The target is a BLUF domain-containing protein from Paracoccus.

Target sequence: MYLRPNGQSARRDRQMNTQAGTLRASTAGQLVSVLYRSHALLSRDAFEASGAPAQFAANNRLRGITGYLHIEDGMFYQHLEGEAGAIGPLWNAIAADPRHRDVTEIGGGAIATRRFDRWAMGYNASDHRSLFDWTARSGLSLKGRHYAQVLTAFLEYASAGARVPA

Starting nanobody (VHH), numbered sequentially along the chain: QVQLQESGGGLVQPGGSLRLSCAASGRSISNYAMSWFRQAPGKEREFVAVALRGGRLTFYADSVQGRFTVSRDDAKNTVYLQMNSLKPEDTAVYYCAIAILEPGGDLYDYWGQGTQVTVSS

Folding the sequences together gives this model.
Amino acid sequence: MYLRPNGQSARRDRQMNTQAGTLRASTAGQLVSVLYRSHALLSRDAFEASGAPAQFAANNRLRGITGYLHIEDGMFYQHLEGEAGAIGPLWNAIAADPRHRDVTEIGGGAIATRRFDRWAMGYNASDHRSLFDWTARSGLSLKGRHYAQVLTAFLEYASAGARVPA
Amino acid sequence: QVQLQESGGGLVQPGGSLRLSCAASGRSISNYAMSWFRQAPGKEREFVAVALRGGRLTFYADSVQGRFTVSRDDAKNTVYLQMNSLKPEDTAVYYCAIAILEPGGDLYDYWGQGTQVTVSS
């Protein structure tokens, strides 16, 4: 489960530094991306019904995170973008989330610009933009040293049909 | 429920190198991102580097990219910061931090006491 949105209102700066073992600090840093896959433990319909998309979007907006989630054939594929200091906590939340298992990072690194700036959390509304169909028509392979690049290109293609959580 | 202790700071000349260590106790760090921050006198504490779990993905602040390397040894419950080509602007107290995504918590819940790094001629 994602961290709760930062619901703490603005606090006095001195108090932030001395709060009970917890400090707020600037997460400003290099813009980065993380790309992962995982085995989904619920369907897209169940995922929507759980309220997770809206919660993820709200949390991501508060932390300056953008991205896109593709759900196909029992798999999650997600590209996330944000400042380096904010990505660590998000990654911990993703790794601990009980809605999937076998979370596997595929790629990541510094980026000059965001690819999914339009969404705090977009996701596919249907299965008609299929990863397998797209790779077959494109002649591209998800096996090999360019896997992260190929998957990222697909996610950009797929995001044209994205649903924005309510 | 986790304690973090930094070590390895000191005085170094510009262009020199230091390696910081952050030993964790009370909890295994293996499933958590580990970050380094720093705070110079009169300035806000700022992000330096993060090592995601497993250590394969690492990210850096622009000001240290290419000079600093974060790494981790989960078997020793320790995270490291190798600092090369040090500049006077790197002078600060360096802190490690861990994000244990507790409900109601901030992005980074636990911090070490810090270790001073001074880069001076």

All structures and binding outcomes here are computed predictions, and none has been measured in an experiment.

The first design makes three edits to the binder: Ala33His in CDR1, Arg56His in CDR2 and Leu101Tyr in CDR3. Ala33 sits against target Gly88 and hydrogen-bonds through its backbone to target Asn92, Arg56 forms a salt bridge with target Glu105, and Leu101 touches target Ala93. The combination is predicted to be very harmful, so the starting sequence remains the current lead. No reliable binding pose emerges. Crowding against the target helix or loss of the salt bridge could be responsible, but the edits cannot be separated.

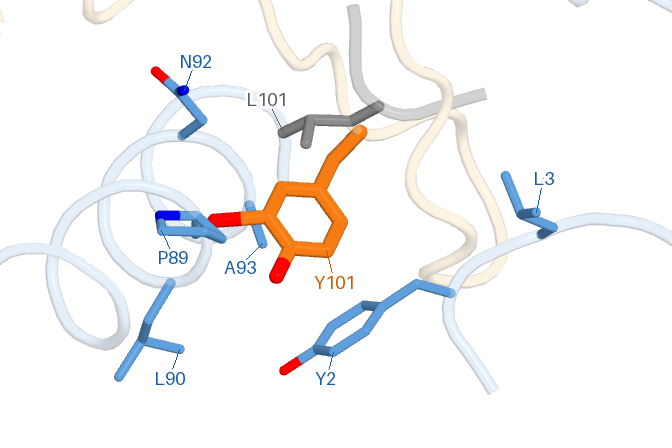
Leu101Tyr near target Pro89, Asn92 and Ala93, with the old side chain in gray, the new one in orange and target residues in blue. In every panel, a dashed line is a polar contact in that particular model; some don't hold up in repeat predictions, and the text doesn't count them.

Next come Tyr32Asn in CDR1 and Asp109Ser in CDR3. Tyr32 rests on target Asn92, while Asp109 only grazes target Gly21. This pair is expected to help greatly, and the design becomes the current lead. The binder shifts: Ser109 makes a backbone-to-backbone hydrogen bond with target Gly21, and Asn32 keeps only faint contact with target Asn92. Binder Ala33, Glu44 and Leu101 gain contacts with target Trp91, Ser26 and Ala96, respectively, while binder Arg53, Asp62 and Leu107 lose theirs with target Ala95, Gln30 and Arg63. A small, uncharged serine may let CDR3 settle more comfortably, though neither edit is tested alone.

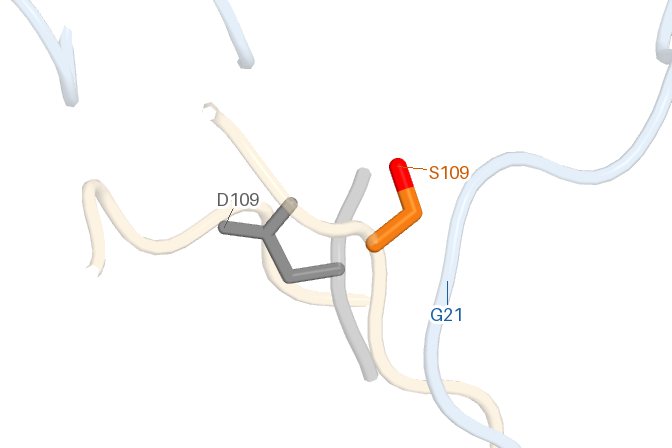
Asp109Ser beside target Gly21, with the old binder superimposed on the new pose.

Arg53Trp changes a CDR2 residue that hydrogen-bonds to the backbone of target Val103. It is predicted to be strongly harmful and is dropped. The model cannot place this variant with confidence. In this sequence background, the rigid indole may not find a fit that makes up for arginine's hydrogen bond.

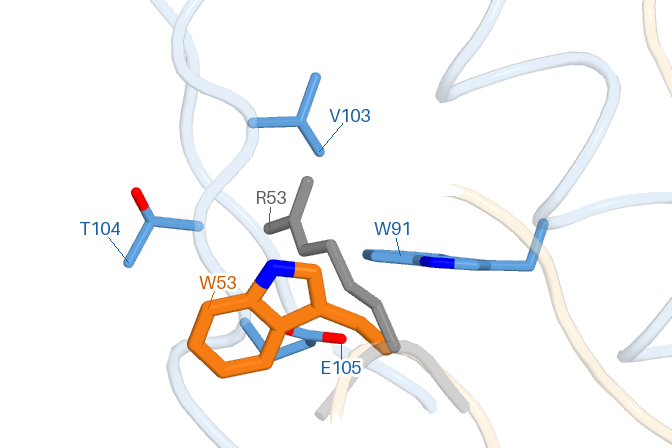
Arg53Trp near target Trp91, Val103 and Glu105, with the variant superimposed on the earlier pose.

The following design pairs Ala33Gly with Leu52Ile in CDR2. Ala33 lies against target Gly88 and Trp91 and bonds to target Asn92, while Leu52 contacts target Val34, Ile87 and Trp91. These edits are expected to hurt badly, and neither is kept. The binding pose becomes uncertain. Losing a methyl group and moving a side-chain branch could each disturb the close fit around target Trp91.

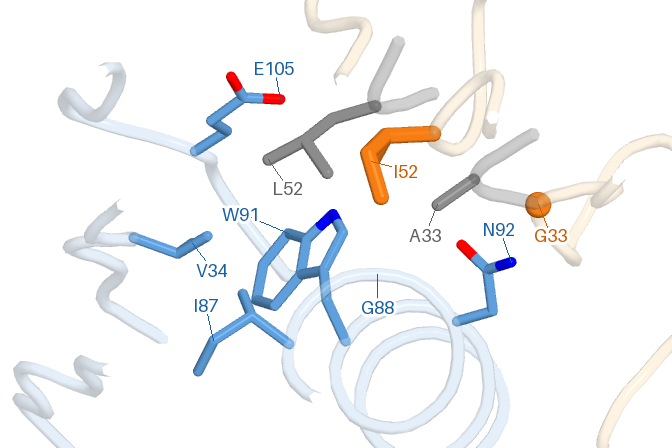
Ala33Gly and Leu52Ile among target Val34, Ile87, Gly88 and Trp91.

In CDR3, Ala99Tyr enlarges a residue that touches target Pro89 and makes a backbone hydrogen bond to target Asn92. The prediction is that it is very harmful, leaving the current lead unchanged. Tyr99 preserves both interactions and adds packing against target Asn92, but the binder moves and its Glu44 loses contact with target Ser26. The ring probably fits only at a cost to the rest of the interface.

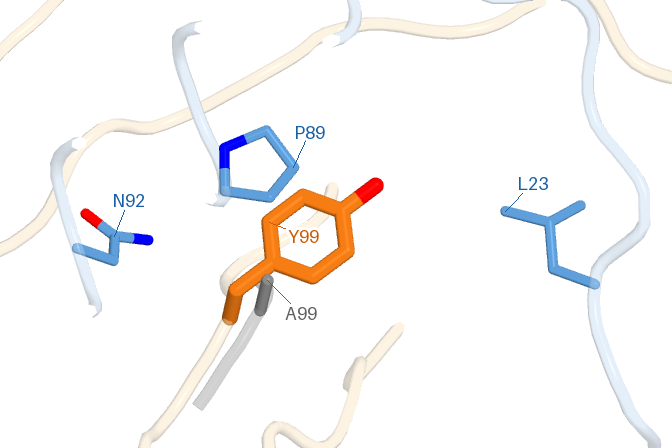
Ala99Tyr with target Leu23, Pro89 and Asn92.

Ile98Thr and Leu107Tyr both fall in CDR3. Ile98 brushes target Asn92, and Leu107 lies on target Pro89 and Ala93. Together they are predicted to be harmful and are set aside. Thr98 hydrogen-bonds to target Asn92, while Tyr107 contacts target Thr27, Arg63 and Pro89 and bonds to the backbone of that arginine. However, the pose shifts, Tyr107 does not touch target Ala93, and binder Ala33 loses contact with target Trp91. The new polar bonds may not repay the disturbed packing.

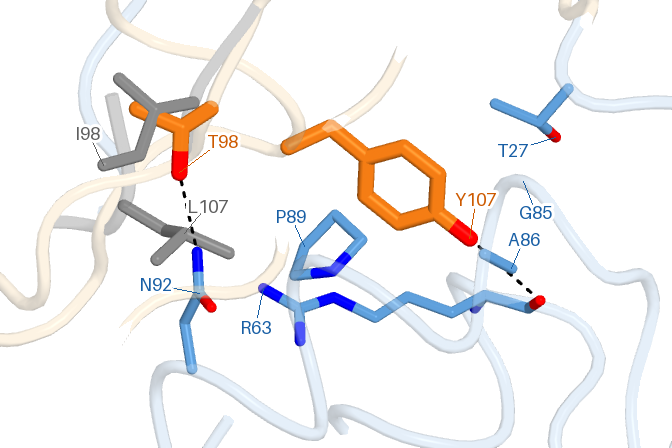
Ile98Thr and Leu107Tyr near target Thr27, Arg63, Pro89 and Asn92, with the old binder superimposed on the new pose.

Tyr108Lys replaces a CDR3 residue that has no consistent target contact in the current lead. The edit is expected to help, and it is carried forward. Lys108 makes only a glancing contact with target Arg12, another positively charged residue, so the contacts do not explain the gain.

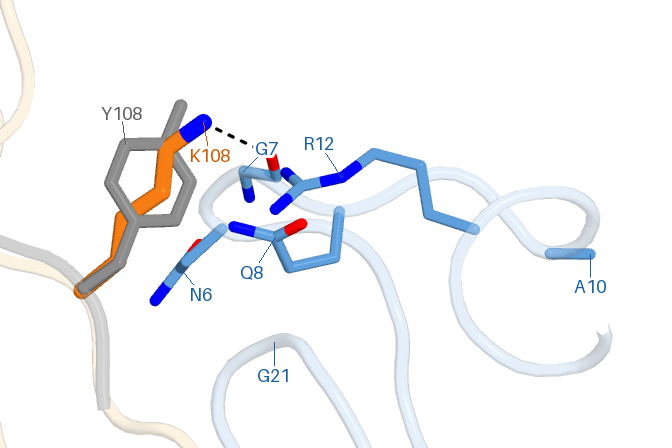
Tyr108Lys near target Gln8, Arg12 and Gly21.

Another design combines Val50Thr and Leu57Gly in CDR2 with Tyr110Glu in CDR3. Val50 lightly touches target Ala84 and Gly88, Leu57 rests on target Val34 and Gly108, and Tyr110 meets target Met16. The set is expected to hurt severely and is discarded. It yields no dependable pose. Each edit removes nonpolar surface, which is a plausible cause, but their shares are unknown.

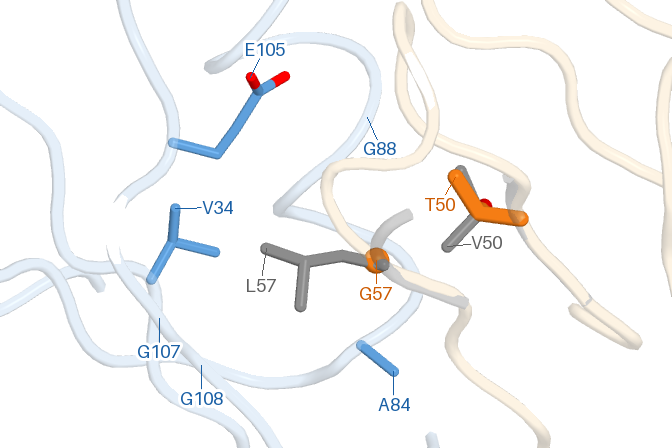
Val50Thr and Leu57Gly near target Val34, Ala84, Gly88 and Gly108, with the variant superimposed on the earlier pose.

Tyr110Leu exchanges the ring lying against target Met16 for an aliphatic side chain. This is predicted to be harmful, so tyrosine stays. The pose shifts, and Leu110 finds no lasting contact with the target. Leucine may lack the reach or the flat face needed to meet the methionine.

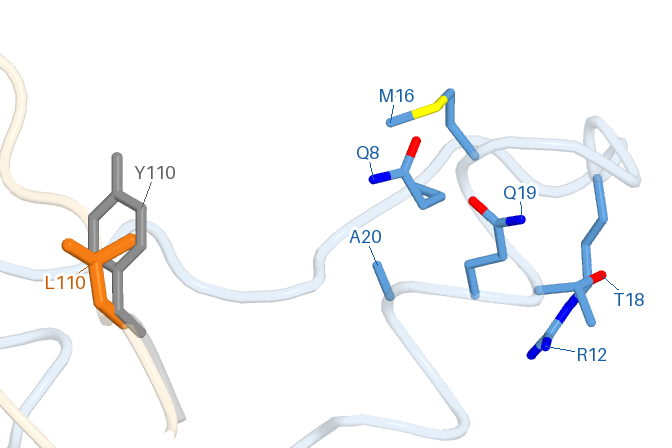
Tyr110Leu near target Arg12, Met16 and Thr18.

Leu57Lys puts a charge where the binder covers target Val34 and Gly108, both in strands. It is expected to hurt a great deal and is not adopted. No convincing complex is predicted. Although acidic target Glu105 is nearby, this spot seems to favor leucine's branched, nonpolar shape, consistent with the earlier design containing Gly57.

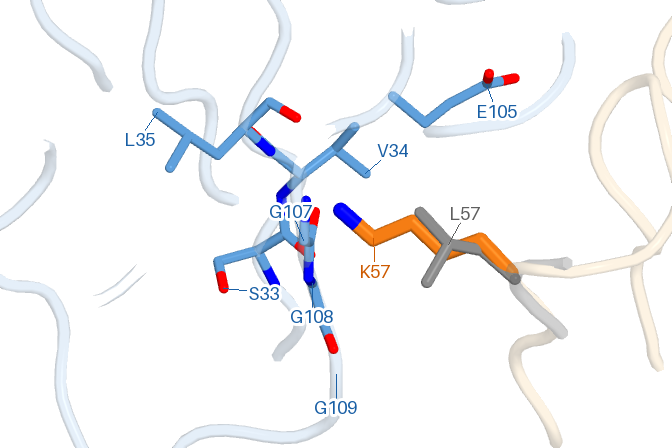
Leu57Lys near target Val34, Glu105 and Gly108, with the variant superimposed on the earlier pose.

Ala33Gly now appears alone, removing the methyl group that sits against target Gly88 and Trp91. The single edit is predicted to be highly harmful, and alanine is retained. Again the pose is unreliable. Glycine could still make the backbone bond to target Asn92, so lost packing or a more flexible CDR1 is the likelier cause. This edit could also account for the earlier result with Leu52Ile, leaving the effect of isoleucine unresolved.

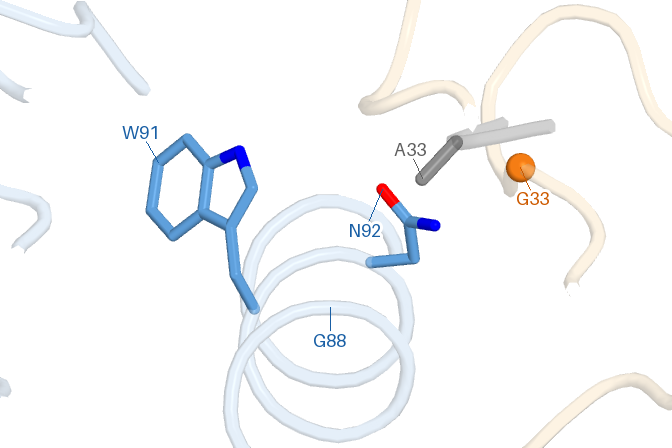
Ala33Gly beside target Gly88, Trp91 and Asn92.

Leu52Phe and Phe59Leu swap two residue types within CDR2. Leu52 touches target Ile87 and Trp91, while Phe59 spreads over target Val32, Val34, Ala84, Ile87 and Gly109. The swap is expected to hurt substantially, and the current lead stands. The model finds no trustworthy placement. Overall hydrophobicity is unchanged, which suggests that shape matters: a ring may crowd position 52, or leucine may underfill position 59.

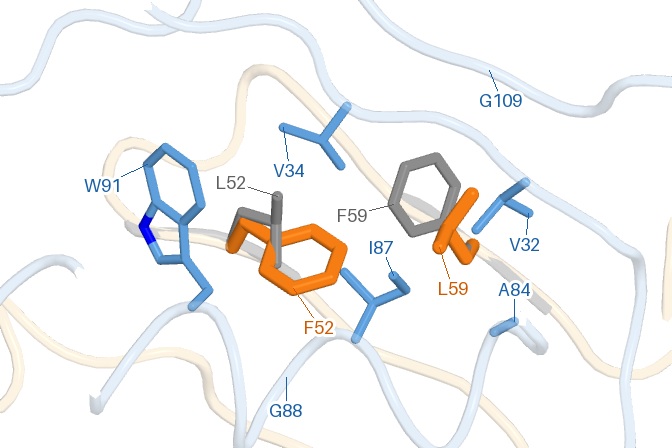
Leu52Phe and Phe59Leu near target Val32, Val34, Ile87 and Trp91, with the variant superimposed on the earlier pose.

Leu107Phe alters the CDR3 residue resting on target Pro89. It is predicted to be very harmful and goes no further. Phe107 lies against target Asn92 and Ala93 and leaves the proline. Tyrosine kept the proline contact in a design that also fared worse, so the common difficulty may be accommodating an aromatic ring here.

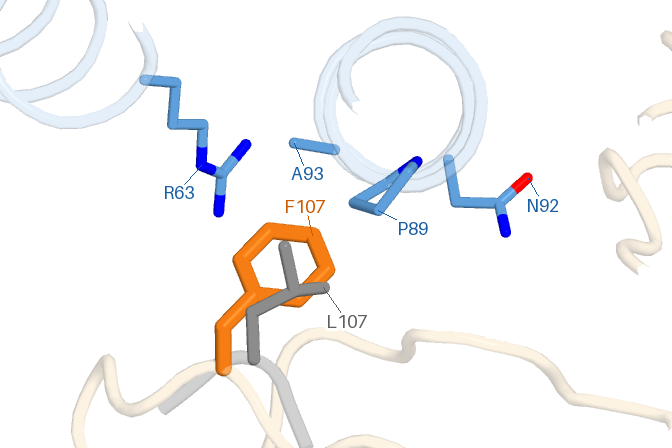
Leu107Phe with target Arg63, Pro89, Asn92 and Ala93.

The next design brings together Asn32Tyr and Met34Leu in CDR1 with Arg53Trp. Asn32 only skims target Asn92, Met34 has no regular target contact, and Arg53 bonds to the backbone of target Val103. This combination is predicted to be helpful and becomes the current lead. In a shifted pose, Trp53 nestles against target Trp91, Ala95 and Val103 and forms hydrogen bonding to target Trp91 that involves the backbone. Tyr32 again rests on target Asn92, while Leu34 stays out of contact. Arg53Trp alone was strongly unfavorable earlier, so its fit apparently depends on the CDR1 edits, on the Lys108 acquired since, or on both. The return of Tyr32 also shows that Asn32 is not required for a favorable prediction.

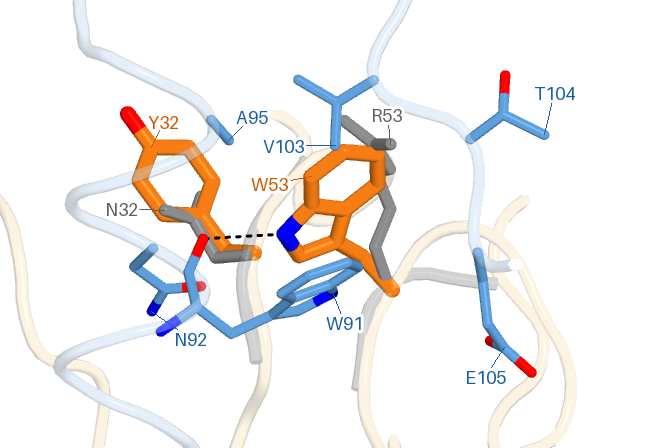
Arg53Trp and Asn32Tyr near target Trp91, Asn92, Ala95 and Val103.

Val50Pro, Gly55Glu and Leu57Met all lie in CDR2. Val50 grazes target Ala84 and Gly88, Gly55 just reaches target Glu105, and Leu57 covers target Val34, Glu105 and Gly108. They are expected to hurt considerably, and none is kept. The pose is left undetermined. Proline could distort the backbone, the new glutamate could repel target Glu105, and methionine lacks leucine's branching, but no cause is isolated.

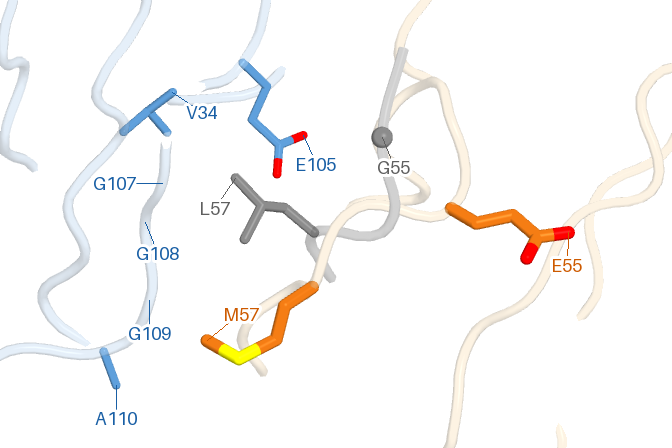
Gly55Glu and Leu57Met near target Val34, Glu105 and Gly108, with the variant superimposed on the earlier pose.

Trp53Leu, Phe59Met and Ala99Phe are tried together. Trp53 engages target Trp91, Ala95 and Val103, Phe59 covers the patch around target Val32, Val34 and Ile87, and Ala99 meets target Pro89 and Asn92. This design is predicted to be severely harmful, so the current lead holds. No credible pose results. It removes two well-seated rings and adds one where tyrosine was already unfavorable, and any of these changes might be enough.

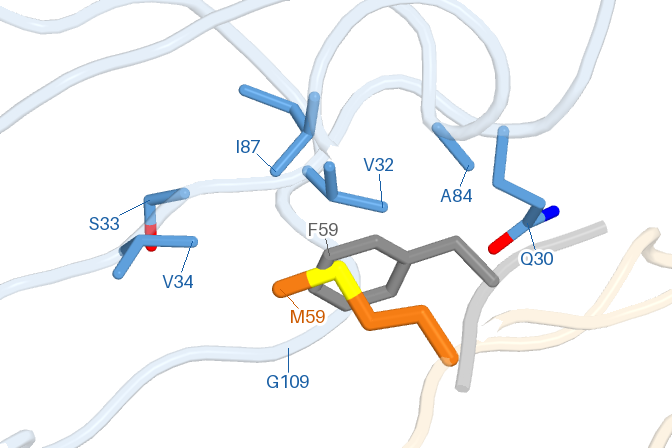
Phe59Met among target Val32, Val34, Ala84, Ile87 and Gly109.

Within CDR3, Ala99Leu, Leu107Thr and Lys108Leu form another design. Ala99 contacts target Pro89 and Asn92, Leu107 touches target Pro89 and Ala93, and Lys108 brushes target Thr18. The edits are predicted to be harmless but bring no clear gain, and they are not carried forward. Leu99 keeps alanine's interactions and reaches target Leu23. Thr107 also touches target Leu23, bonds backbone to backbone with target Gly21 and hydrogen-bonds to target Arg63, while Leu108 remains peripheral. Binder Ile100 and Leu101 gain contacts with target Asn92 and Pro89, respectively, but binder Tyr32, Ala33 and Leu52 lose theirs with target Asn92, Gly88 and Ile87. The gains and losses seem to cancel, and in this setting positions 99 and 107 accept other nonaromatic side chains.

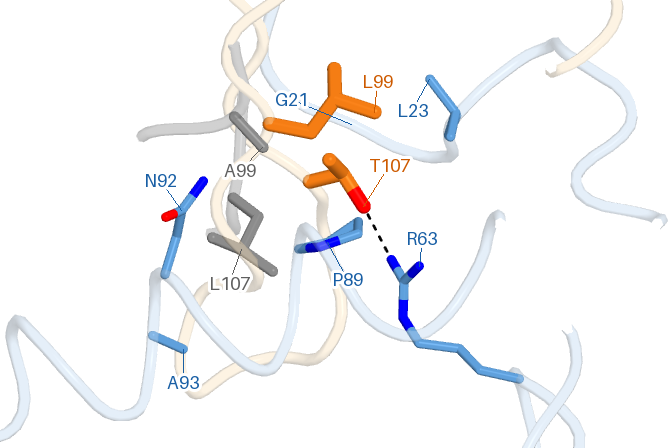
Ala99Leu and Leu107Thr near target Gly21, Leu23, Arg63 and Pro89.

Leu52Gly removes the side chain that lies against target Ile87 and Trp91. It is expected to hurt markedly, and leucine remains. The model no longer settles on a pose. Glycine probably leaves a hydrophobic gap and loosens CDR2. Designs with isoleucine or phenylalanine here also did poorly, although both carried another edit.

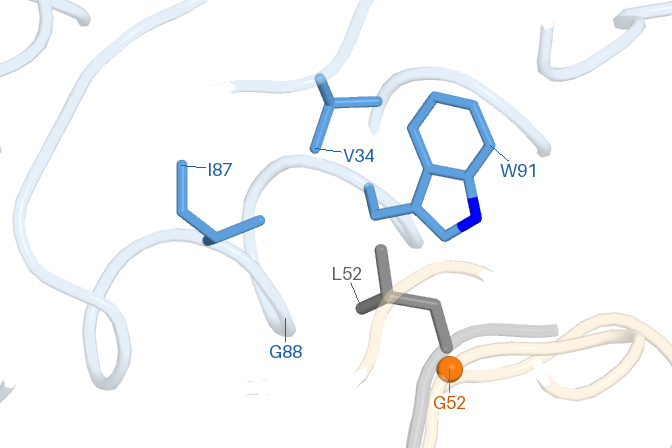
Leu52Gly near target Val34, Ile87 and Trp91, with the variant superimposed on the earlier pose.

The best design overall carries Met34Leu, Arg53Trp, Tyr108Lys and Asp109Ser, with position 32 back at its original tyrosine. It has a confidently modelled interface and is predicted to bind far better than the starting nanobody.

Final sequence: QVQLQESGGGLVQPGGSLRLSCAASGRSISNYALSWFRQAPGKEREFVAVALWGGRLTFYADSVQGRFTVSRDDAKNTVYLQMNSLKPEDTAVYYCAIAILEPGGDLKSYWGQGTQVTVSS

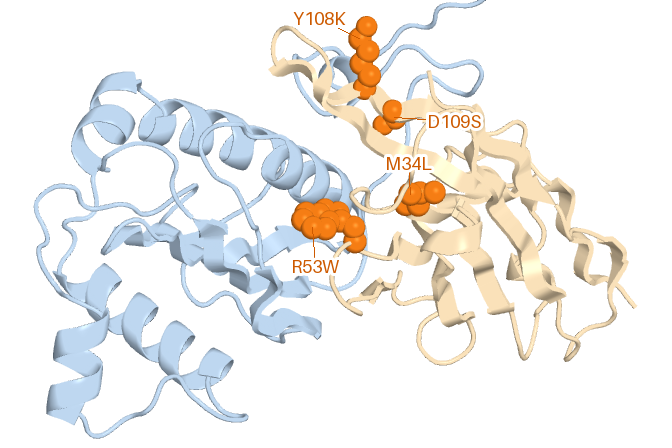
The whole final complex, with the target in pale blue, the binder in pale orange and side chains that differ from the start as orange spheres.

The predictions favor a binder that fits closely along the target helix from Ala84 to Ala96 and covers the neighboring strands. Against the helix, they favor binder Ala33 at target Gly88, Ala99 at target Pro89, and backbone hydrogen bonds from both to target Asn92. Binder Leu52 supplies a medium-sized nonpolar side chain at target Ile87 and Trp91, Leu107 does the same at target Pro89 and Ala93, and Leu101 reaches target Ala96. A large aromatic at binder position 53 suits target Trp91, Ala95 and Val103, but only in a compatible background such as the final one, with Tyr32, Leu34 and Lys108.

Over the strands around target Val34, the favored binder residues are a branched, nonpolar Leu57 and an aromatic Phe59, though position 59 was changed only in combinations. The unedited framework also contributes: binder Phe37, Glu44, Arg45, Phe47 and Trp111 hold the target loop from Ala25 to Thr27, and binder Tyr60 and Gln65 hydrogen-bond to target Gln30. At the edge of the binder's interface, the predictions prefer lysine to tyrosine at 108 and tyrosine to leucine at 110, and they are consistent with a small, neutral serine at 109.

They disfavor glycine at binder positions 33 and 52, lysine at 57, and aromatic rings at 99 and 107. Extra contacts appear worthwhile only when the existing close fit survives.